Side-chain replacements in a nanobody modelled against toxin ParE1/3/4

This site on the Bacillota toxin ParE1/3/4 poses a problem of mixed chemistry. Nonpolar and aromatic side chains lie among acidic and basic ones on a largely helical surface, so a binder must cover the former without stranding the charges of the latter. All structures and binding effects described here come from computation, and none has been measured.

Target sequence: MSGHKVVYSEQAEKDLREIYEYIALTLLEPDIAKGQARRIMDAVVKLHHMPLRHQLYEKEPWRSKGLRVLPVDNYLVFYLPVEKQKTVAVVRIMYGGRNVEEQLLRTDTDK

Starting nanobody (VHH) sequence: QVQLQESGGGLVQPGGSLRLSCAASGTGGIYLTRGWYRQAPGKERELVASIQYNGDTDYAESVEGRFTISRDNVKNTLYLQMNSLKPEDTAMYYCRDNFDRSWGQGTQVTVSS

Predicted starting complex, target first:
Amino acid sequence: MSGHKVVYSEQAEKDLREIYEYIALTLLEPDIAKGQARRIMDAVVKLHHMPLRHQLYEKEPWRSKGLRVLPVDNYLVFYLPVEKQKTVAVVRIMYGGRNVEEQLLRTDTDK
Amino acid sequence: QVQLQESGGGLVQPGGSLRLSCAASGTGGIYLTRGWYRQAPGKERELVASIQYNGDTDYAESVEGRFTISRDNVKNTLYLQMNSLKPEDTAMYYCRDNFDRSWGQGTQVTVSS
């Protein structure tokens, strides 16, 4: 089967866990948290196929680095296709609010 | 919080086989990555095998080709099939849920020469 291996960075795993824990433990909505996490993870699995189909993030330096954005509900999954290795690296998962650019700037992206 | 319970360890001769199980409960089955780790006396705990949400697996070089990680999502159970066991596989084997950062209590595997 042709396709890319999809991996989560440590920060992306932490992002997903924090999303889940906020909904489940702070908002006390564990069924909603489970559903949200599952929808994000299912969408990420699909990136093994045609990972270049989603838009590049519009701002530099991320656009030139090939960072792509996959929207899932109110969340944004930021990922880098690494064609040399046929790998998709999920870099960040964030709520799609006004702080996205600031959070990306704080991300250690030592590719 | 995920609760993990390992079983299936024991004493086996070199070249033998064992199947470890790890039953998970408590969080409704959400996970990103789960795996088996082992710790021999006097050594650090090391990754043996892992399986991701999408089904992708990874193995330590020392066990590749001999061990197989698998899961049953209906039973929420993780397995490790261990074939061609060697004395150096002797260790306490632990199940881990990386998303919840939880560990099981461990199950002892002893391969006596």

Residues are numbered sequentially along each chain, not by an antibody scheme. In the starting model, the nanobody's first binding loop, CDR1, sets Ile30 against target Tyr20, Lys34 and Met41, and Leu32 against target Tyr8, Glu13, Leu16 and Met41. CDR2 reaches target Met41, Asp42, Val45 and Lys5, while CDR3 meets target Leu16, Arg17 and Tyr20. Every replacement is made in the nanobody, and each step is compared with the reference, the best design up to that point.

Step 1 pairs p.Tyr31Phe with p.Asn54His and leaves predicted binding about the same. Position 31 in CDR1 only grazes target Met41, with or without its hydroxyl. In CDR2, Asn54 rests on target Val45, whereas His54 also reaches Val6 and His48 and hydrogen-bonds to the Val6 backbone. Nanobody Thr33 and Asp56 gain hydrogen bonds too. The added contacts bring no evident advantage, and the starting design remains the reference.

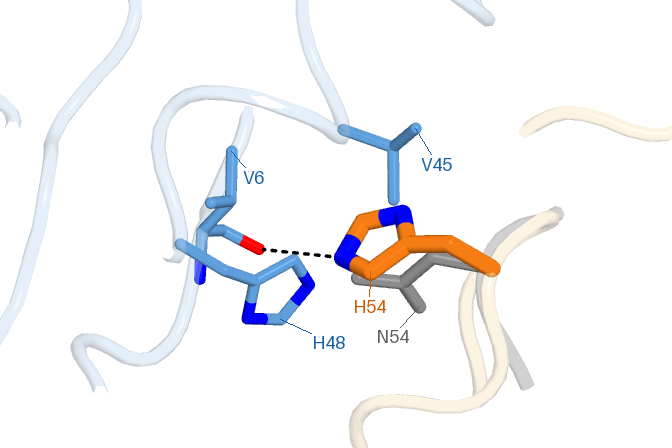
The p.Asn54His replacement is shown near target Val6, Val45 and His48, with the old side chain gray, the new one orange and target residues blue. Dashes in these pictures mark polar contacts in a single prediction; a bond that most other predictions lack is treated as absent in the text.

In step 2, p.Leu32Val and p.Asn98Gln give a much poorer predicted binder, with no reliable docked arrangement. Leu32 normally spans target Tyr8, Glu13, Leu16 and Met41, while Asn98 in CDR3 hardly reaches Arg17. The shorter valine may leave that largely nonpolar patch underfilled, although the two effects cannot be separated. Neither replacement is kept.

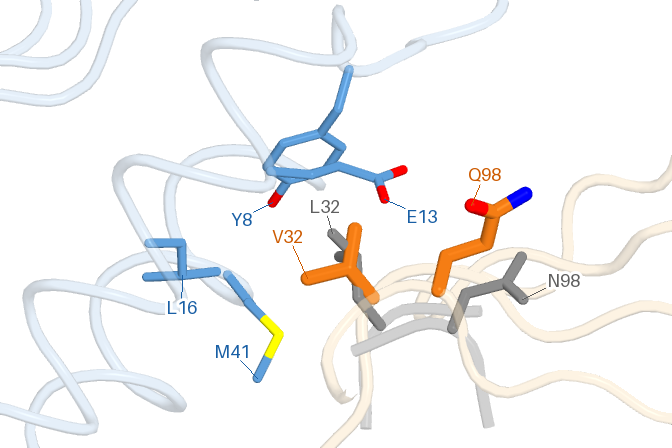
The p.Leu32Val and p.Asn98Gln replacements are drawn with target Tyr8, Glu13, Leu16 and Met41.

Step 3 introduces p.Tyr53His and p.Asp100His, which together are predicted to strengthen binding. Tyr53 lies on target Met41, Asp42 and Val45 and hydrogen-bonds to Asp42, whereas the smaller His53 sits against Tyr8 and Met41. Asp100 has no stable partner, but His100 leans on target Tyr20, plausibly because a ring suits that aromatic surface. Nanobody Ile30 gains target Arg38, and the Phe99 backbone bonds to target Glu13. The variant becomes the reference despite losing the Asn54 contact with target Val45 and the Asp58 salt bridge to target Lys5.

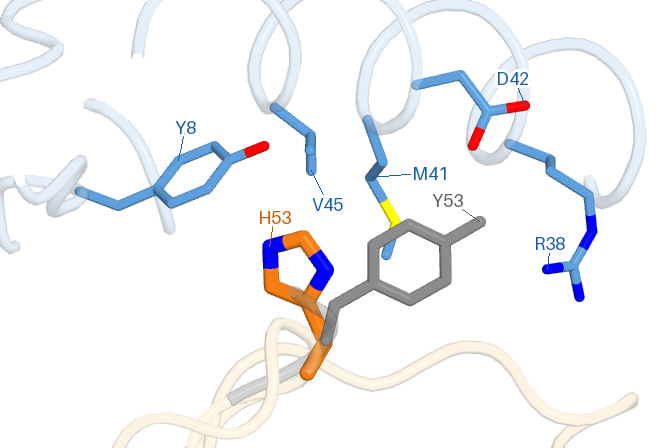
The p.Tyr53His replacement appears beside target Tyr8, Arg38, Met41, Asp42 and Val45.

Step 4, p.His53Asp with p.Phe99Met, is predicted to weaken binding severely, and the complex no longer settles into a dependable pose. His53 had covered target Tyr8 and Met41, and Phe99 had covered Leu16, Arg17 and Tyr20. Aspartate brings charge to a nonpolar contact, and flexible methionine lacks the flat face of phenylalanine. Either could be responsible, and both are discarded.

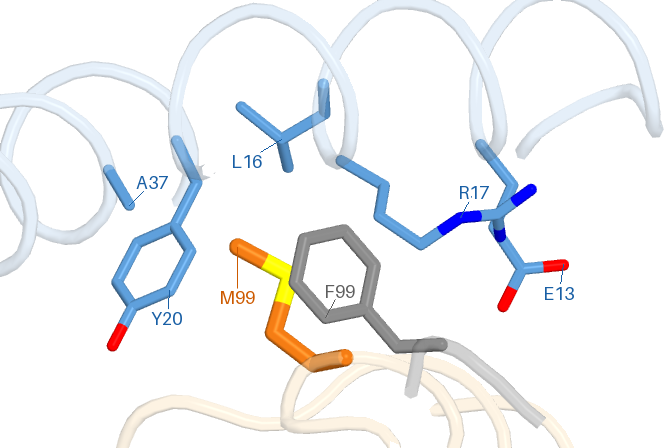
The p.Phe99Met replacement is shown among target Glu13, Leu16, Arg17, Tyr20 and Ala37.

With p.Asn98Glu and p.Phe99Trp, step 5 yields a far poorer predicted binder whose placement is uncertain. Asn98 lies at the fringe of target Glu13 and Arg17, so a glutamate there would face both charges. Tryptophan preserves aromatic character at position 99, but its larger ring system may not fit the space by Leu16 and Tyr20. The reference stands.

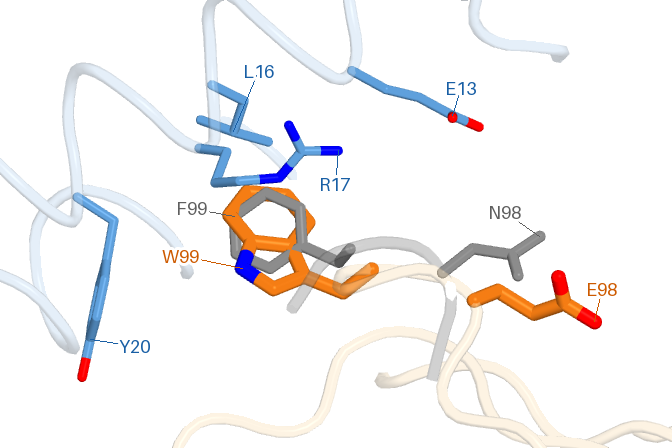
The p.Phe99Trp and p.Asn98Glu replacements are drawn with target Glu13, Leu16, Arg17 and Tyr20.

Step 6 combines p.Gly28Ser and p.Phe99Leu, and predicted binding weakens sharply, leaving no trustworthy pose. Gly28 only skirts target Lys34 and Arg38, though glycine may permit a CDR1 shape that serine disfavors. Leucine keeps position 99 hydrophobic but offers no ring to Arg17 and Tyr20, which suggests that hydrophobicity alone may be insufficient. The pair is dropped.

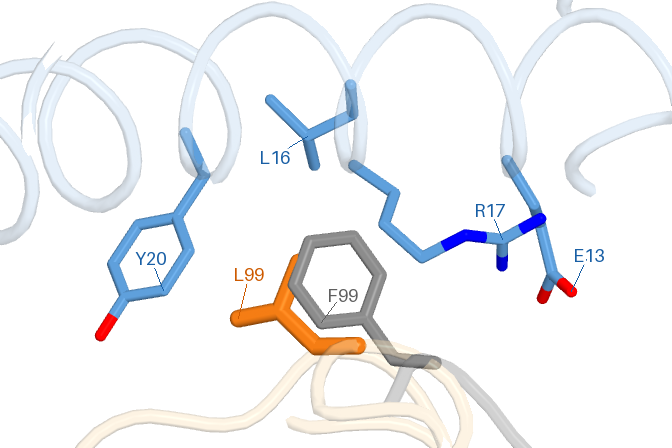
The p.Phe99Leu replacement is shown against target Glu13, Leu16, Arg17 and Tyr20.

In step 7, p.Tyr31Arg and p.His100Tyr produce a poorer predicted binder. The replaced positions keep their roles, with Arg31 brushing target Met41 and Tyr100 resting on Tyr20. Elsewhere, nanobody Ile30, Leu32 and His53 lose target Arg38, Leu16 and Met41, respectively. New hydrogen bonds from Thr33 to target Glu13 and from the Asn98 backbone to target Arg17 apparently fail to compensate for the looser packing. The reference is unchanged.

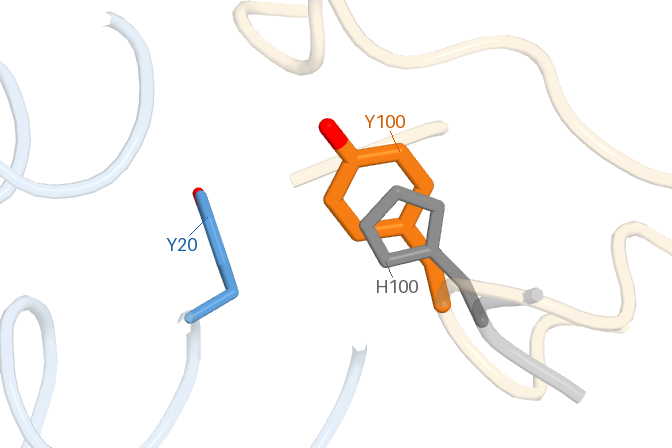
The p.His100Tyr replacement appears next to target Tyr20.

Step 8 makes p.Phe99Trp and p.Arg101Trp and is predicted to weaken binding greatly. No credible complex emerges. Arg101 had lain along target Arg17 despite their shared positive charge. Tryptophan removes that potential repulsion, but it adds bulk to a loop already enlarged at position 99, and crowding may outweigh any relief. Neither replacement is retained.

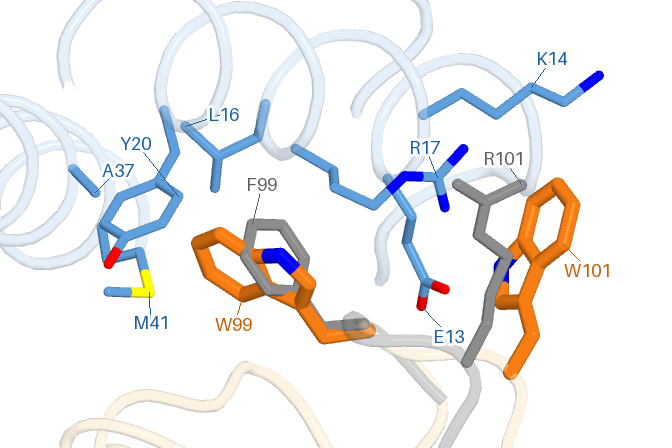
The p.Phe99Trp and p.Arg101Trp replacements are shown with target residues including Leu16, Arg17 and Tyr20.

A much poorer predicted binder results from p.Ile30Trp and p.Leu32Gln in step 9, with no well-defined pose. Ile30 had nestled among target Tyr20, Lys34, Ala37, Arg38 and Met41, where tryptophan may be too large. Glutamine puts a polar amide where Leu32 had met Leu16 and Met41. Both CDR1 contacts are disturbed at once, so the cause is unresolved, and the variant is set aside.

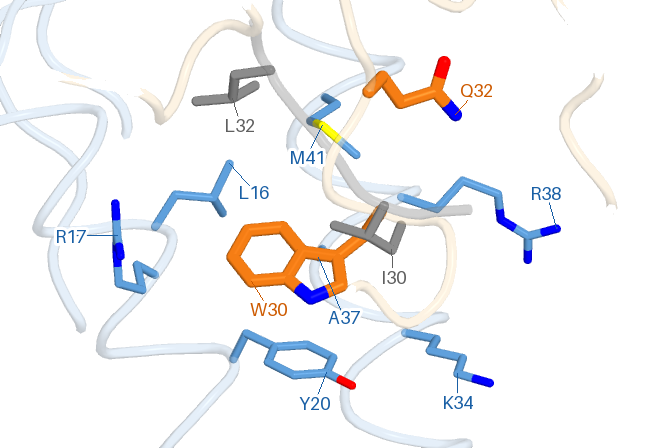
The p.Ile30Trp and p.Leu32Gln replacements are drawn with target residues including Leu16, Tyr20, Ala37 and Met41.

Step 10 brings together p.Gly29Tyr, p.Gln52Glu, p.Asp56Glu and p.Phe99Gln, and is predicted to weaken binding drastically. The nanobody cannot be placed with confidence. Gly29, Gln52 and Asp56 are peripheral in the reference, lying near target Arg38, Val6 and Val7, and Lys5, respectively. Only Phe99 packs substantially, making its exchange for a polar chain the likeliest cause, though not an isolated one. The reference holds.

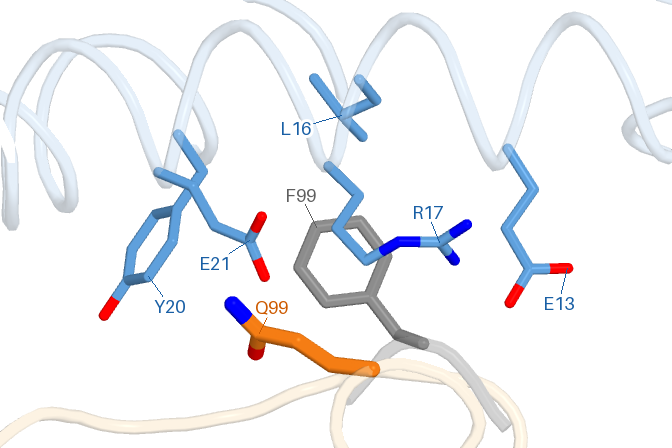
The p.Phe99Gln replacement, laid onto the earlier design's pose, is shown near target Leu16, Arg17 and Tyr20.

Step 11 applies p.Gln52Val, p.Asp56Glu, p.Phe99Asp and p.Arg101Glu, giving a far poorer predicted binder without a convincing pose. Positions 52 and 56 had made only glancing contact. Acids at 99 and 101 might seem to complement target Arg17, but aspartate gives up the ring's coverage of Leu16 and Tyr20, and target Glu13 and Glu21 lie nearby. Charge pairing appears unable to substitute for that packing, and nothing is carried forward.

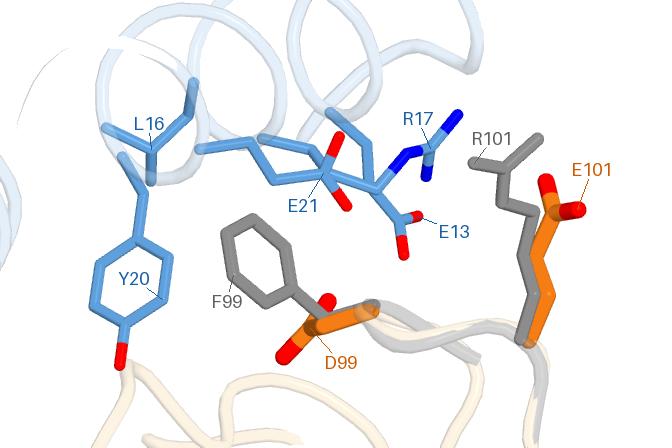
The p.Phe99Asp and p.Arg101Glu replacements are overlaid on the earlier design's pose beside target Glu13, Leu16, Arg17, Tyr20 and Glu21.

In step 12, p.Asn98Asp and p.Phe99Leu are predicted to weaken binding markedly, and the docking is again unreliable. Aspartate adds charge at the margin of target Glu13 and Arg17, while leucine removes the ring from Leu16, Arg17 and Tyr20. Leu99 has now fared badly with two different partners, which points toward the shared replacement. The pair is not adopted.

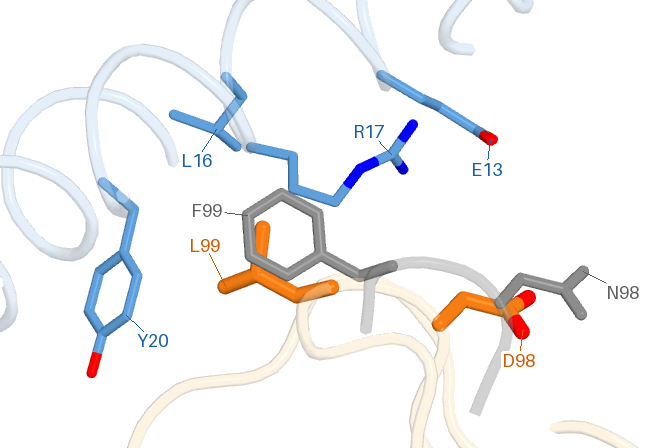
The p.Phe99Leu and p.Asn98Asp replacements appear with target Glu13, Leu16, Arg17 and Tyr20.

Step 13, p.Ile30Glu with p.Asn98Tyr, also gives a much poorer predicted binder with no settled pose. Although target Lys34 and Arg38 flank position 30, Ile30 also covers Tyr20, Ala37 and Met41, where burying a carboxylate would probably be costly. A bulky tyrosine at the lightly engaged position 98 may contribute as well. The reference stays.

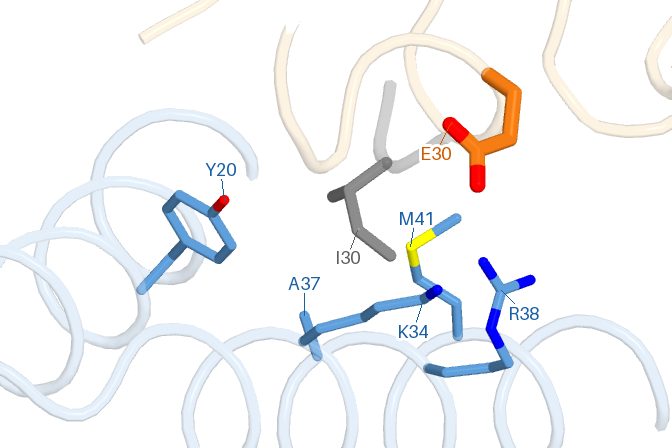
The p.Ile30Glu replacement is superimposed on the earlier design's pose among target Tyr20, Lys34, Ala37, Arg38 and Met41.

For step 14, p.His53Tyr and p.Asn54Asp make a better predicted binder. The restored tyrosine gives up the histidine's contact with target Tyr8, keeps Met41, and regains Val45 and the hydrogen bond to Asp42. Asp54 rests on Val45, whereas Asn54 had only skimmed Val6. This variant becomes the reference. Its advantage suggests that the gain in step 3 owed more to His100 than to His53, although neither is tested alone.

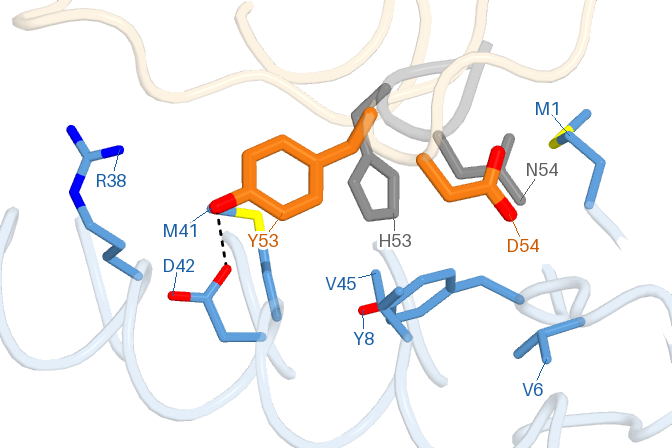
The p.His53Tyr and p.Asn54Asp replacements are shown with target residues including Tyr8, Met41, Asp42 and Val45.

Step 15 couples p.Ile30Val with p.Phe99Leu and is predicted to weaken binding severely, leaving the pose undetermined. In the current reference, Ile30 touches target Lys34, Arg38 and Met41, and Phe99 lies on Leu16, Arg17 and Tyr20, with its backbone bonded to Arg17. Valine removes just one carbon, whereas leucine repeats a replacement already associated with large predicted losses and is the stronger suspect. Both are left behind.

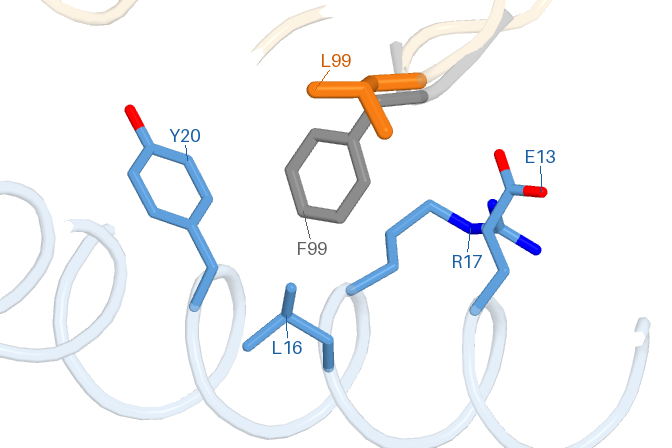
The p.Phe99Leu replacement, placed on the earlier design's pose, is drawn with target Glu13, Leu16, Arg17 and Tyr20.

In step 16, p.Tyr31Phe and p.His100Phe give an essentially equal predicted binder. Phe31 settles against target Lys34, Ala37 and Met41, where tyrosine had merely grazed Met41. Phe100 lies on Tyr20, which His100 only brushes in this reference. Nanobody Ile30 meanwhile loses target Arg38, so the packing may be redistributed more than improved. The reference is retained.

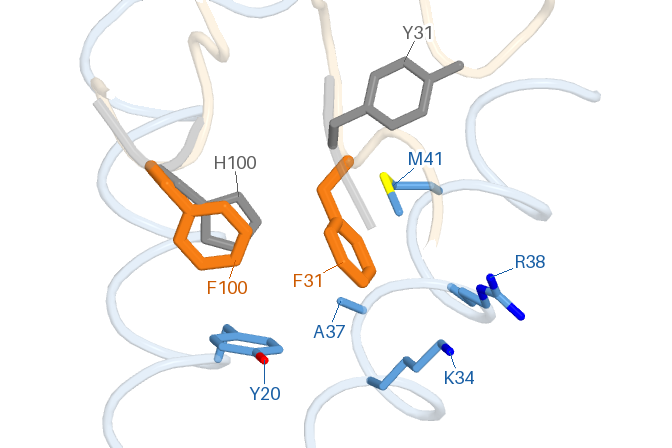
The p.Tyr31Phe and p.His100Phe replacements appear alongside target Tyr20, Lys34, Ala37, Arg38 and Met41.

Step 17 comprises p.Thr27Asn, p.Asp54Thr, p.Phe99Tyr and p.Arg101Tyr, and yields a far poorer predicted binder that lacks a reliable pose. Thr27 had been marginal near target Tyr20 and Lys34, and Asp54 had touched Val45. Tyrosine at 101 cannot reproduce the salt bridge that Arg101 makes to target Glu21 in this reference. At 99, even an added hydroxyl may fit poorly by Leu16, but the accompanying changes prevent firm attribution. None is kept.

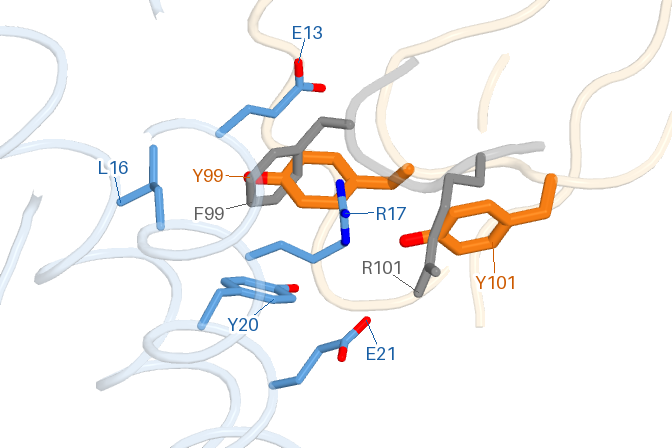
The p.Phe99Tyr and p.Arg101Tyr replacements are laid onto the earlier design's pose near target Leu16, Arg17, Tyr20 and Glu21.

Step 18 introduces p.Gly29Tyr, p.Ile30Val, p.Thr33Ser and p.Asn98Ser, which are jointly predicted to strengthen binding. Val30 keeps target Lys34 and Met41 and exchanges Arg38 for Tyr20 and Ala37. Tyr29 shifts the slight contact of Gly29 from Arg38 to Tyr20 and Lys34, Ser33 still has no steady partner, and Ser98 remains peripheral. Nanobody Thr27 now meets target Pro30, and the Gly28 backbone hydrogen-bonds to Tyr20, suggesting that CDR1 seats better as a whole. All four replacements are adopted. The tolerance of Tyr29 and Val30 here further implicates position 99 in steps 10 and 15.

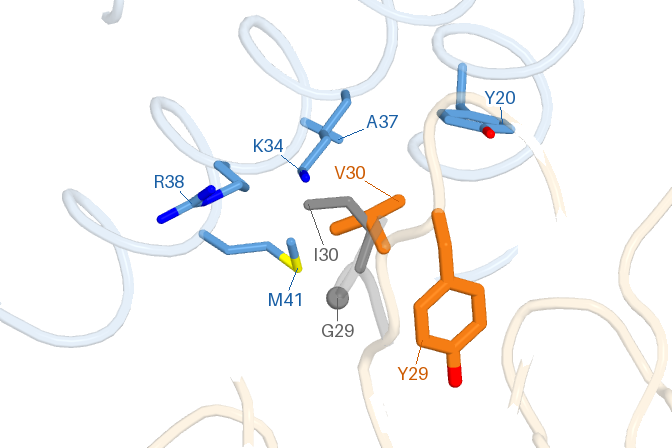
The p.Ile30Val and p.Gly29Tyr replacements are shown with target Tyr20, Lys34, Ala37, Arg38 and Met41.

The design from step 18 is the best overall and a far better predicted binder than the start, with a confidently modelled interface. It carries p.Gly29Tyr, p.Ile30Val, p.Thr33Ser, p.Asn54Asp, p.Asn98Ser and p.Asp100His.

Final nanobody sequence: QVQLQESGGGLVQPGGSLRLSCAASGTGYVYLSRGWYRQAPGKERELVASIQYDGDTDYAESVEGRFTISRDNVKNTLYLQMNSLKPEDTAMYYCRDSFHRSWGQGTQVTVSS

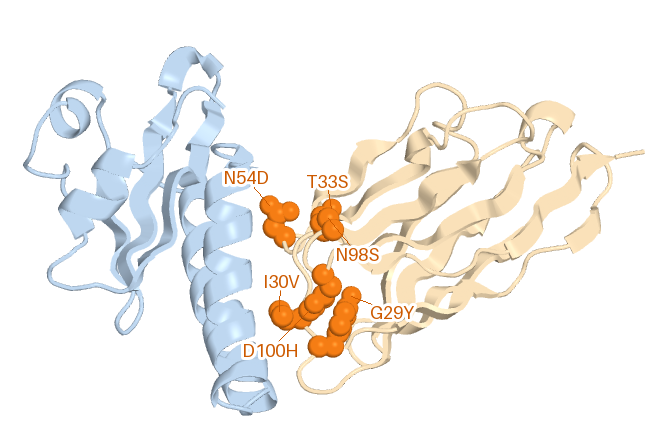
The whole final complex shows the target in pale blue and the nanobody in pale orange, with side chains that differ from the start as orange spheres.

For this target, the predictions favor closely fitted nonpolar side chains on the helical surface around Leu16, Tyr20, Ala37 and Met41. Nanobody position 99 appears to need phenylalanine against target Leu16, Arg17 and Tyr20, since every variant with another residue there loses its pose. Position 30 favors a compact branched residue, valine or isoleucine, and position 32 favors leucine by target Tyr8, Glu13 and Met41. The best design adds Tyr53, which covers target Met41 and Val45 and hydrogen-bonds to Asp42, along with Asp54 on Val45 and His100 on Tyr20. It also retains Arg101 despite the neighboring positive charge of target Arg17.

The predictions disfavor charge or extra bulk at positions 30 and 99, and shorter or polar side chains at 32, although all of this evidence comes from combined replacements. Additional contacts at the rim do not reliably improve predicted binding, and the favored designs adjust the surrounding loops while keeping the central packing intact.